The starting design was a 118-residue nanobody directed against an acyl-CoA thioesterase from the Terrabacteria group. All structures were computed, and every statement about binding rests on an assessment of those modelled interfaces, with nothing measured.

Target sequence: MTTEGLLVAEKEIEVNGYDIDAMGVVSNIVYIRWFEDLRTAFINQHMNYSTMINQGISPILMKTEAEYKVPVTIHDKPVGRIYLVKASKMKWVFQFEIVSAHGVHCIGTQTGGFYRLSDKKITSVPQVFQDILATK

Starting nanobody: QVQLVEYGGGSVQAGGYLRLSCVASGSTSIFLLMGWYRQAPGKERELVASILTSGDTYYADSVKGRFTISRDNAKNTVYLQMNSLKPEDTAVYYCAAYRPSPTYRQYWGQGTQVTVSS

In silico complex, binder last:
Amino acid sequence: MTTEGLLVAEKEIEVNGYDIDAMGVVSNIVYIRWFEDLRTAFINQHMNYSTMINQGISPILMKTEAEYKVPVTIHDKPVGRIYLVKASKMKWVFQFEIVSAHGVHCIGTQTGGFYRLSDKKITSVPQVFQDILATK
Amino acid sequence: QVQLVEYGGGSVQAGGYLRLSCVASGSTSIFLLMGWYRQAPGKERELVASILTSGDTYYADSVKGRFTISRDNAKNTVYLQMNSLKPEDTAVYYCAAYRPSPTYRQYWGQGTQVTVSS
């Protein structure tokens, strides 16, 4: 059994006509956009981009994995969730799910870190994010 | 440990009604998606109805207008009101719940028998 991550953000997802591909379902790339929207919602609760720029750091995404299950259609009202699985000095890991009443549509994982803007080298994940799991 | 226990099954005559409930225990988290499946003898298990925490619902075509799914998030319980029952509704009804994890996980109850006689 795997350890559950900490739920850190949730969003109702609007499915738009331009998200729909030729087969009448949401294009696979759109789910990656939804993952980014969820990640952005979480990060902004703790440290917005202005603060990161002032501190000279930026998140860097290194890996995305997605498993596509039941396709989303224009009639679905999905909810997206993001879970913080890991926030250590060297890396962060998020897990995602896109779910509607029709079923589980997609689950995913993203792994990354932070880099220093001045020299583009890997630097520590900000303590504010590490502390979220430490109090779990 | 998560456990799902179904209640409310039984025998009724065609045109009757039953109300099923499923109580989830062993979890402090609200399940995002809960639902009911059924399996008749010799058939595959099929989705009957499901409900998200938002209240959005799905119904199989065979039960639309006759069955109503609802949930009580505080009690971690899902309900299925089954009206205008037909002999074709005879099956074992299973509660299901989806719980997020690093890997996808769906939990199942033991099932409750529903029998609808002519």
């Amino acid at each position: 059994m795997t350890t559950e991550g900490l739920l850190v953000a949730e969003k109702e997802i609007e499915v738009n006509g331009y998200d729909i591909d030729a087969m009448g379902v949401v294009s696979n790339i759109v789910y990656i956009r939804w993952f980014e929207d969820l990640r952005t919602a979480f990060i902004n609760q703790h440290m917005n981009y202005s603060t990161m720029i002032n501190q000279g750091i930026s998140p860097i995404l290194m890996k995305t994995e997605a498993e596509y299950k039941v396709p989303v259609t224009i009639h679905d009202k999905p909810v997206g969730r993001i879970y913080l699985v890991k926030a250590s000095k060297m890396k962060w890991v998020f897990q995602f799910e896109i779910v509607s009443a029709h079923g589980v549509h997609c689950i995913g994982t993203q792994t990354g870190g932070f880099y220093r803007l001045s020299d583009k080298k890997i630097t520590s994940v900000p303590q504010v994010f590490q502390d979220i799991l430490a109090t779990k | 440990q998560v456990q799902l226990v179904e209640y409310g099954g039984g025998s009724v005559q065609a045109g009757g009604y039953l109300r099923l409930s499923c109580v989830a225990s062993g979890s402090t988290s609200i399940f995002l998606l809960m639902g009911w499946y059924r399996q008749a003898p010799g058939k595959e298990r099929e989705l009957v109805a499901s409900i998200l925490t938002s209240g959005d619902t799905y119904y199989a075509d065979s039960v639309k207008g006759r069955f109503t799914i609802s949930r009580d998030n505080a009690k971690n319980t899902v309900y299925l009101q089954m009206n205008s029952l037909k002999p074709e509704d005879t099956a074992v009804y299973y509660c299901a719940a989806y719980r997020p994890s690093p890997t996808y996980r769906q939990y199942w109850g033991q099932g409750t028998q529903v029998t609808v006689s002519s």

Residues are numbered sequentially along each chain, without an antibody numbering scheme. The nanobody lay across the target's strands and the turn containing A101 and H102. In CDR1, L32 rested on target R81 and V99, and L33 on V99, A101 and G103. In CDR2, S50 hydrogen-bonded to the backbone of target A101, while L52 and Y58 flanked that turn and D56 touched target K77.

In CDR3, Y98 hydrogen-bonded to target E97 and leaned on V104, and R99 formed a salt bridge with target E4. Binder P100, P102 and Y104 extended the contact towards target Y83, Q95 and I107. Each new design was made from, and compared with, the best so far, termed the parent.

## Design 1: L32W/L33S

L32W/L33S gave a large predicted loss. The two leucines had shared target V99, and the variant could not be placed reliably. Tryptophan adds considerable bulk, whereas serine removes hydrophobic surface, so crowding or lost packing could have been responsible. The parent was retained.

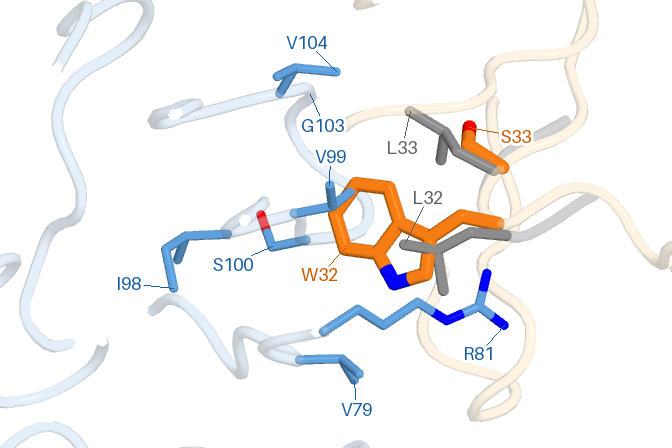
L32W/L33S laid onto the parent's pose near target R81, V99 and G103, with old side chains gray, new ones orange and target residues blue. The close-ups each come from a single predicted structure, whose polar contacts are dashed; the text counts only contacts that most of the models share.

## Design 2: P102D

Predicted binding was essentially unchanged by P102D. Proline had touched target T3 and made a backbone hydrogen bond to Q95. Aspartate instead hydrogen-bonded to T3, and binder L32 picked up a contact with target E97. These exchanges apparently balanced, and the swap was not kept.

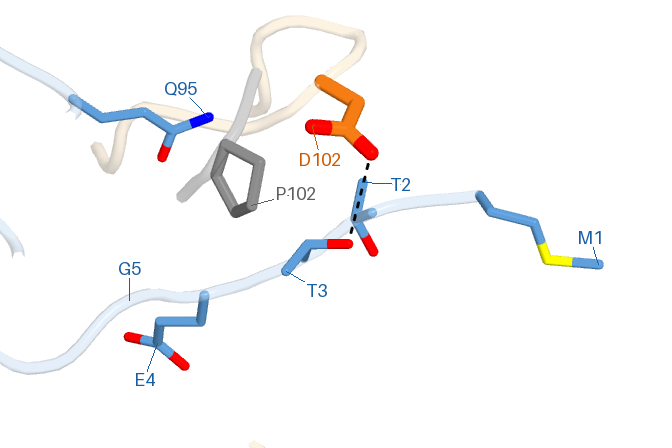
P102D beside target T3, E4 and Q95.

## Design 3: D56Y/T103S

A large predicted loss followed D56Y/T103S, which was discarded. Binder D56 had lain against target K77, while T103 only grazed Q95. Replacing an acid beside a lysine with a bulky ring may have been unfavorable, but no dependable pose emerged, and the two effects could not be separated.

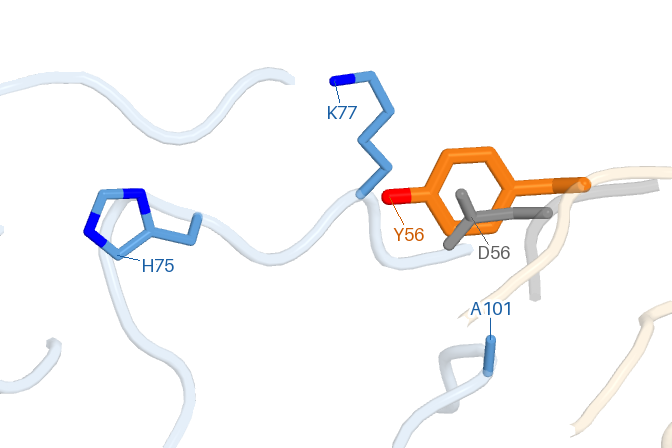
D56Y near target H75, K77 and A101.

## Design 4: P102T

P102T made no appreciable difference to predicted binding and was not adopted. Threonine only brushed target T2 and Q95, giving up proline's contact with T3 and the backbone hydrogen bond. Together with design 2, this suggested that those interactions contributed little.

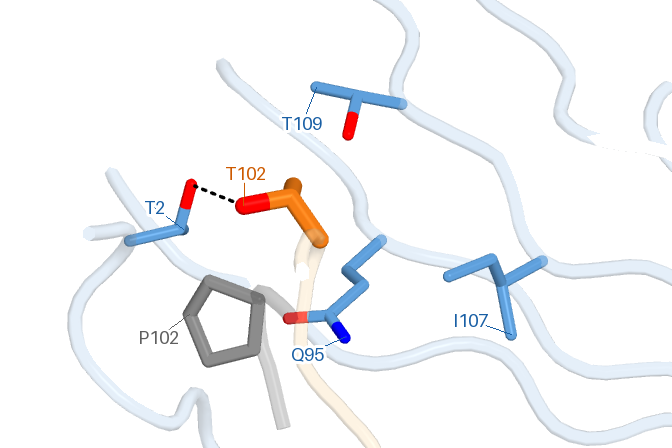
P102T near target T2 and Q95, with the old binder laid onto the new pose.

## Design 5: Y58W/Y98F

For Y58W/Y98F, the predicted loss was large. The arrangement of the complex became uncertain, and the parent stood. Tryptophan enlarged the binder side chain facing target A101 and H102, while phenylalanine lacked the hydroxyl with which Y98 could bond to target E97. Either change was a plausible cause.

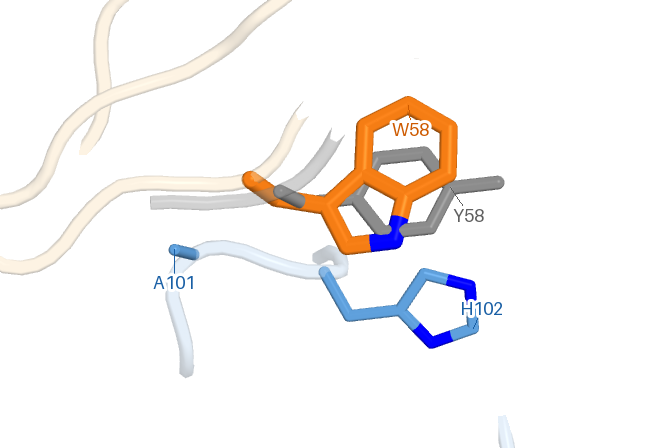
Y58W beside target A101 and H102.

## Design 6: L33I/Y58M

L33I/Y58M was rejected with a large predicted loss. Both original residues had touched target A101, and neither replacement could be positioned with confidence. Isoleucine branches nearer the backbone than leucine, and methionine is a flexible substitute for a ring, so preserving hydrophobic character may not have preserved fit.

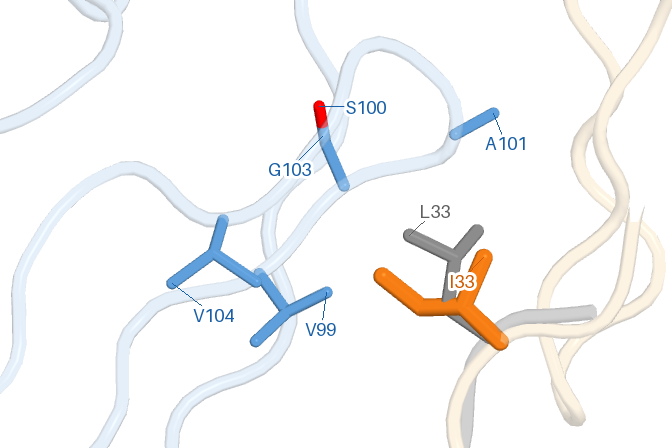
L33I laid onto the parent's pose near target V99, A101 and G103.

## Design 7: P102H/Y104W

The pair P102H/Y104W produced a predicted loss, though a smaller one than the earlier pairs, and was dropped. Binder P102 had met target T3 and Q95, and Y104 had rested on target K69, V104 and I107. Position 102 had tolerated two smaller replacements, which cast some suspicion on tryptophan. Histidine was never tested alone, however, and the model offered no trustworthy pose.

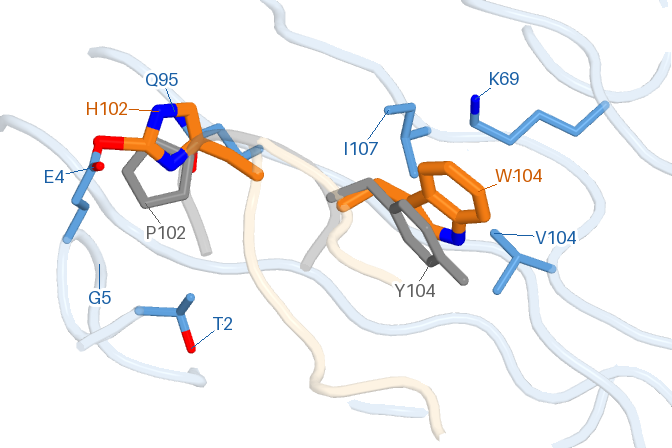
P102H/Y104W near target T2, Q95, V104 and I107.

## Design 8: Y98L/R105K

With Y98L/R105K came a large predicted loss, leaving the parent in place and the binding mode unresolved. Leucine could not reproduce the hydrogen bond from Y98 to target E97. Since binder R105 had no persistent target contact and lysine kept its charge, the tyrosine swap seemed the likelier cause.

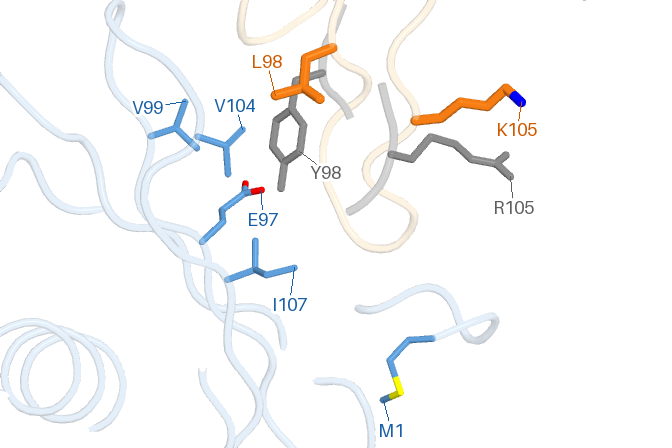
Y98L/R105K with target E97, V99 and V104.

## Design 9: S50D/Y98R

S50D/Y98R led to a large predicted loss and was set aside. Arginine might in principle have paired with target E97, but it lacked tyrosine's rigid ring against target V104. Aspartate introduced a charge where binder S50 had bonded to the backbone of target A101. No convincing complex was obtained to distinguish these possibilities.

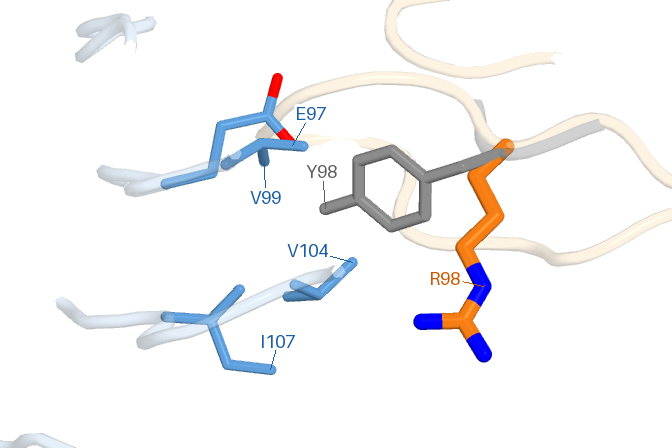
Y98R laid onto the parent's pose near target E97, V99 and V104.

## Design 10: L33F/Y98I

The predicted loss from L33F/Y98I was large, and neither swap was retained. Phenylalanine may have been too big for leucine's place against target V99, A101 and G103, while isoleucine could not hydrogen-bond to target E97. Without a settled pose, both explanations remained inferences.

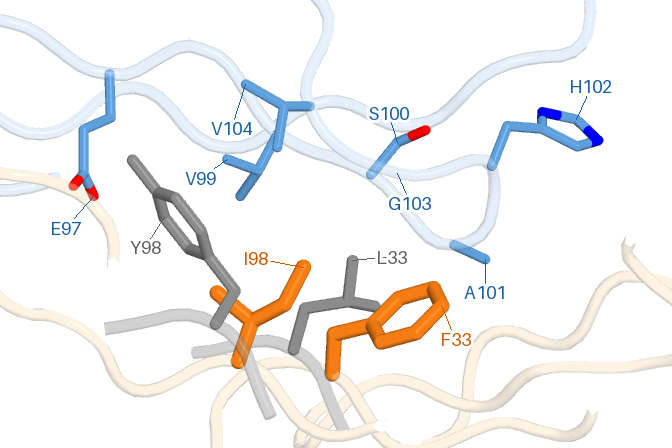
L33F/Y98I near target E97, V99, A101 and G103.

## Design 11: L32F

L32F yielded a predicted gain and became the new parent. Phenylalanine preserved leucine's contacts with target R81 and V99 and also reached V79. Its broader, flat side chain probably covered the two valines more fully, and an aromatic ring is also a suitable neighbor for arginine. Here the gain could be assigned to a single swap.

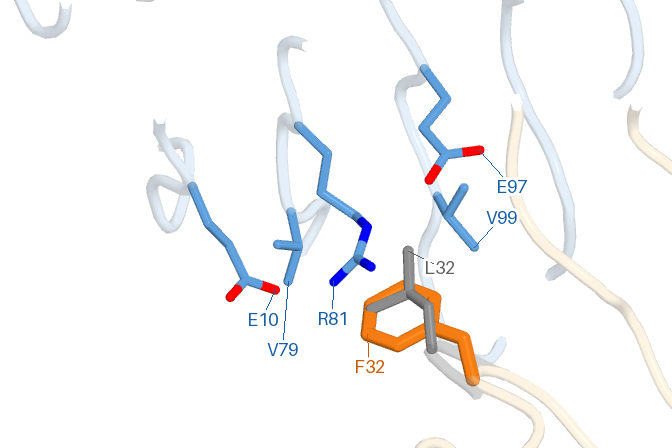
L32F against target V79, R81 and V99.

## Design 12: F32W/Y98I

Against this parent, F32W/Y98I showed a large predicted loss and was abandoned. The variant had no well-defined placement. Tryptophan may have outgrown the patch formed by target V79, R81 and V99, but the bond to target E97 was removed at the same time. Both appearances of W32 came with another swap, so a size limit was not established.

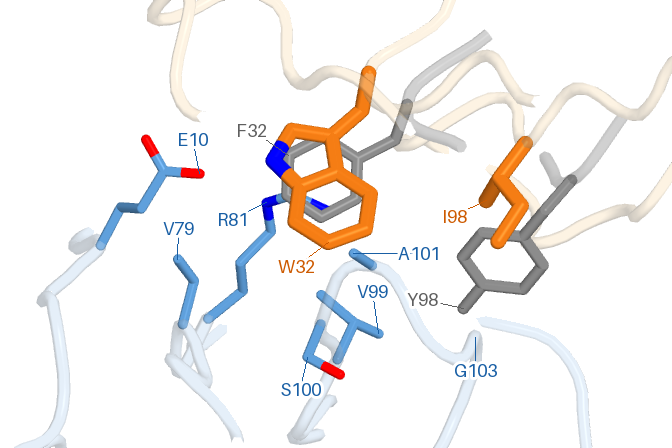
F32W/Y98I with target V79, R81 and V99.

## Design 13: L52W/Y104F

L52W/Y104F incurred a large predicted loss, so the parent was kept. In that parent, binder L52 lay against target S100 and A101, and Y104 against target I107. Adding a double ring beside the turn was a greater steric change than deleting a hydroxyl, although the uncertain model could not confirm crowding.

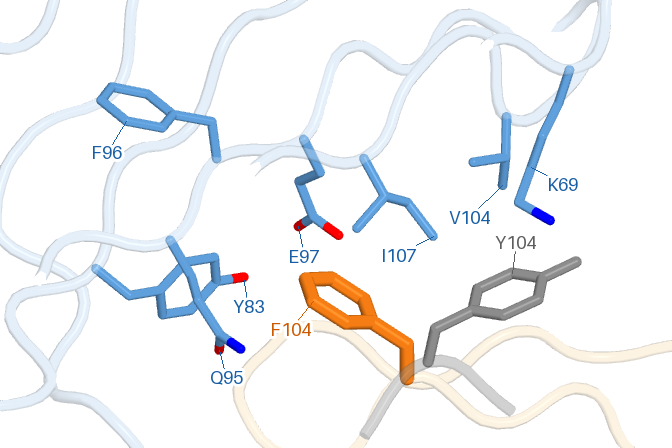
Y104F laid onto the parent's pose near target Y83, Q95, E97 and I107.

## Design 14: S50G/R99T

A predicted gain accompanied S50G/R99T, and both swaps were carried forward. Glycine gave up serine's hydrogen bond to the backbone of target A101 and made only glancing contact there. The starting salt bridge from binder R99 was no longer steady in the parent, and threonine made no lasting contact either. The contacts therefore did not explain the gain, which could not be assigned to either swap.

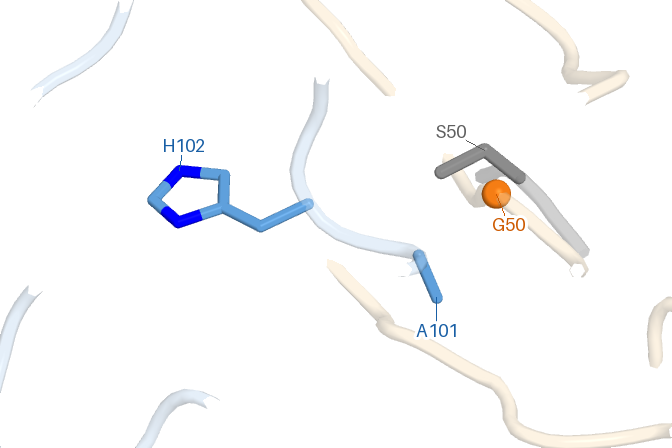
S50G beside target A101 and H102.

## Design 15: Y58N/Y104F

Y58N/Y104F brought a predicted gain, and both swaps were adopted. The smaller, polar asparagine maintained contact with target A101 and H102. Binder F104 kept target I107 and added Y83, Q95 and E97, perhaps because a ring without a hydroxyl settled more readily among them. Binder F32 gained packing against target E97, as did Y98 against E97 and V99.

Neither swap was isolated. The presence of Y104F here nevertheless pointed to L52W as the likelier liability in design 13, although the parents differed.

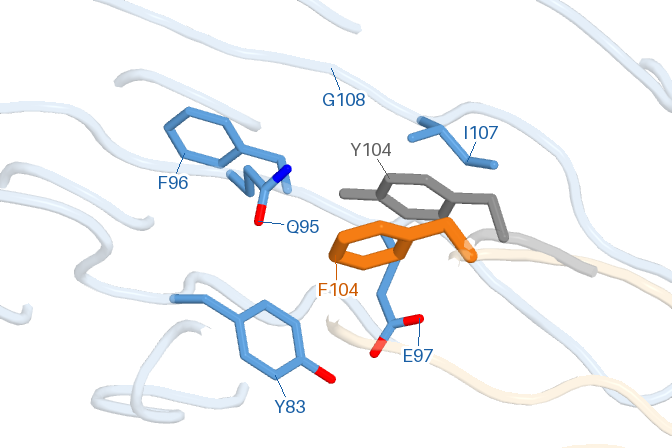
Y104F among target Y83, Q95, E97 and I107.

## The resulting interface

Design 15 was the best overall, carrying L32F/S50G/Y58N/R99T/Y104F. It showed a large predicted gain over the start and a confidently modelled interface. In this model, framework L47 also touched target H102, while binder S101 hydrogen-bonded to the backbone of target G5 and rested on Y83.

Final nanobody: QVQLVEYGGGSVQAGGYLRLSCVASGSTSIFFLMGWYRQAPGKERELVAGILTSGDTNYADSVKGRFTISRDNAKNTVYLQMNSLKPEDTAVYYCAAYTPSPTFRQYWGQGTQVTVSS

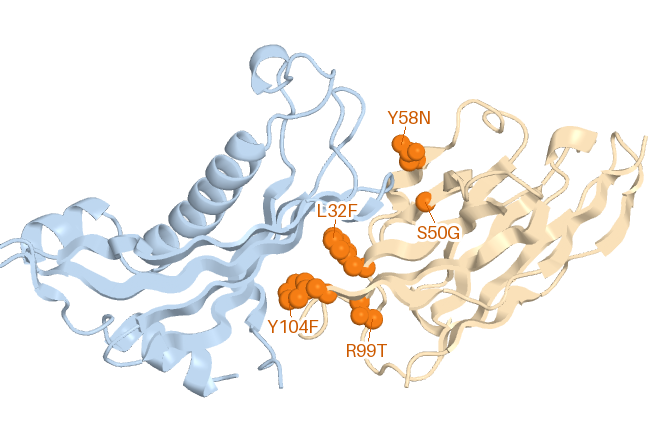
The final complex, with the target pale blue, the binder pale orange and side chains differing from the start shown as orange spheres.

The predictions favored three aromatic binder residues across the target's strands: phenylalanine at 32 over V79, R81 and V99; tyrosine at 98, bonding to E97 and covering V99 and V104; and phenylalanine at 104 among Y83, Q95, E97 and I107. Around the target's A101–H102 turn, they favored modest side chains, with leucines at binder positions 33 and 52, glycine at 50 and asparagine at 58. Binder position 102 tolerated aspartate or threonine, and position 99 did not need arginine.

The predictions argued against replacing binder Y98 or L33, and against introducing tryptophan at 32, 52, 58 or 104. Every such design showed a predicted loss, but each carried two swaps, so these cautions were less certain than the preference for phenylalanine at 32.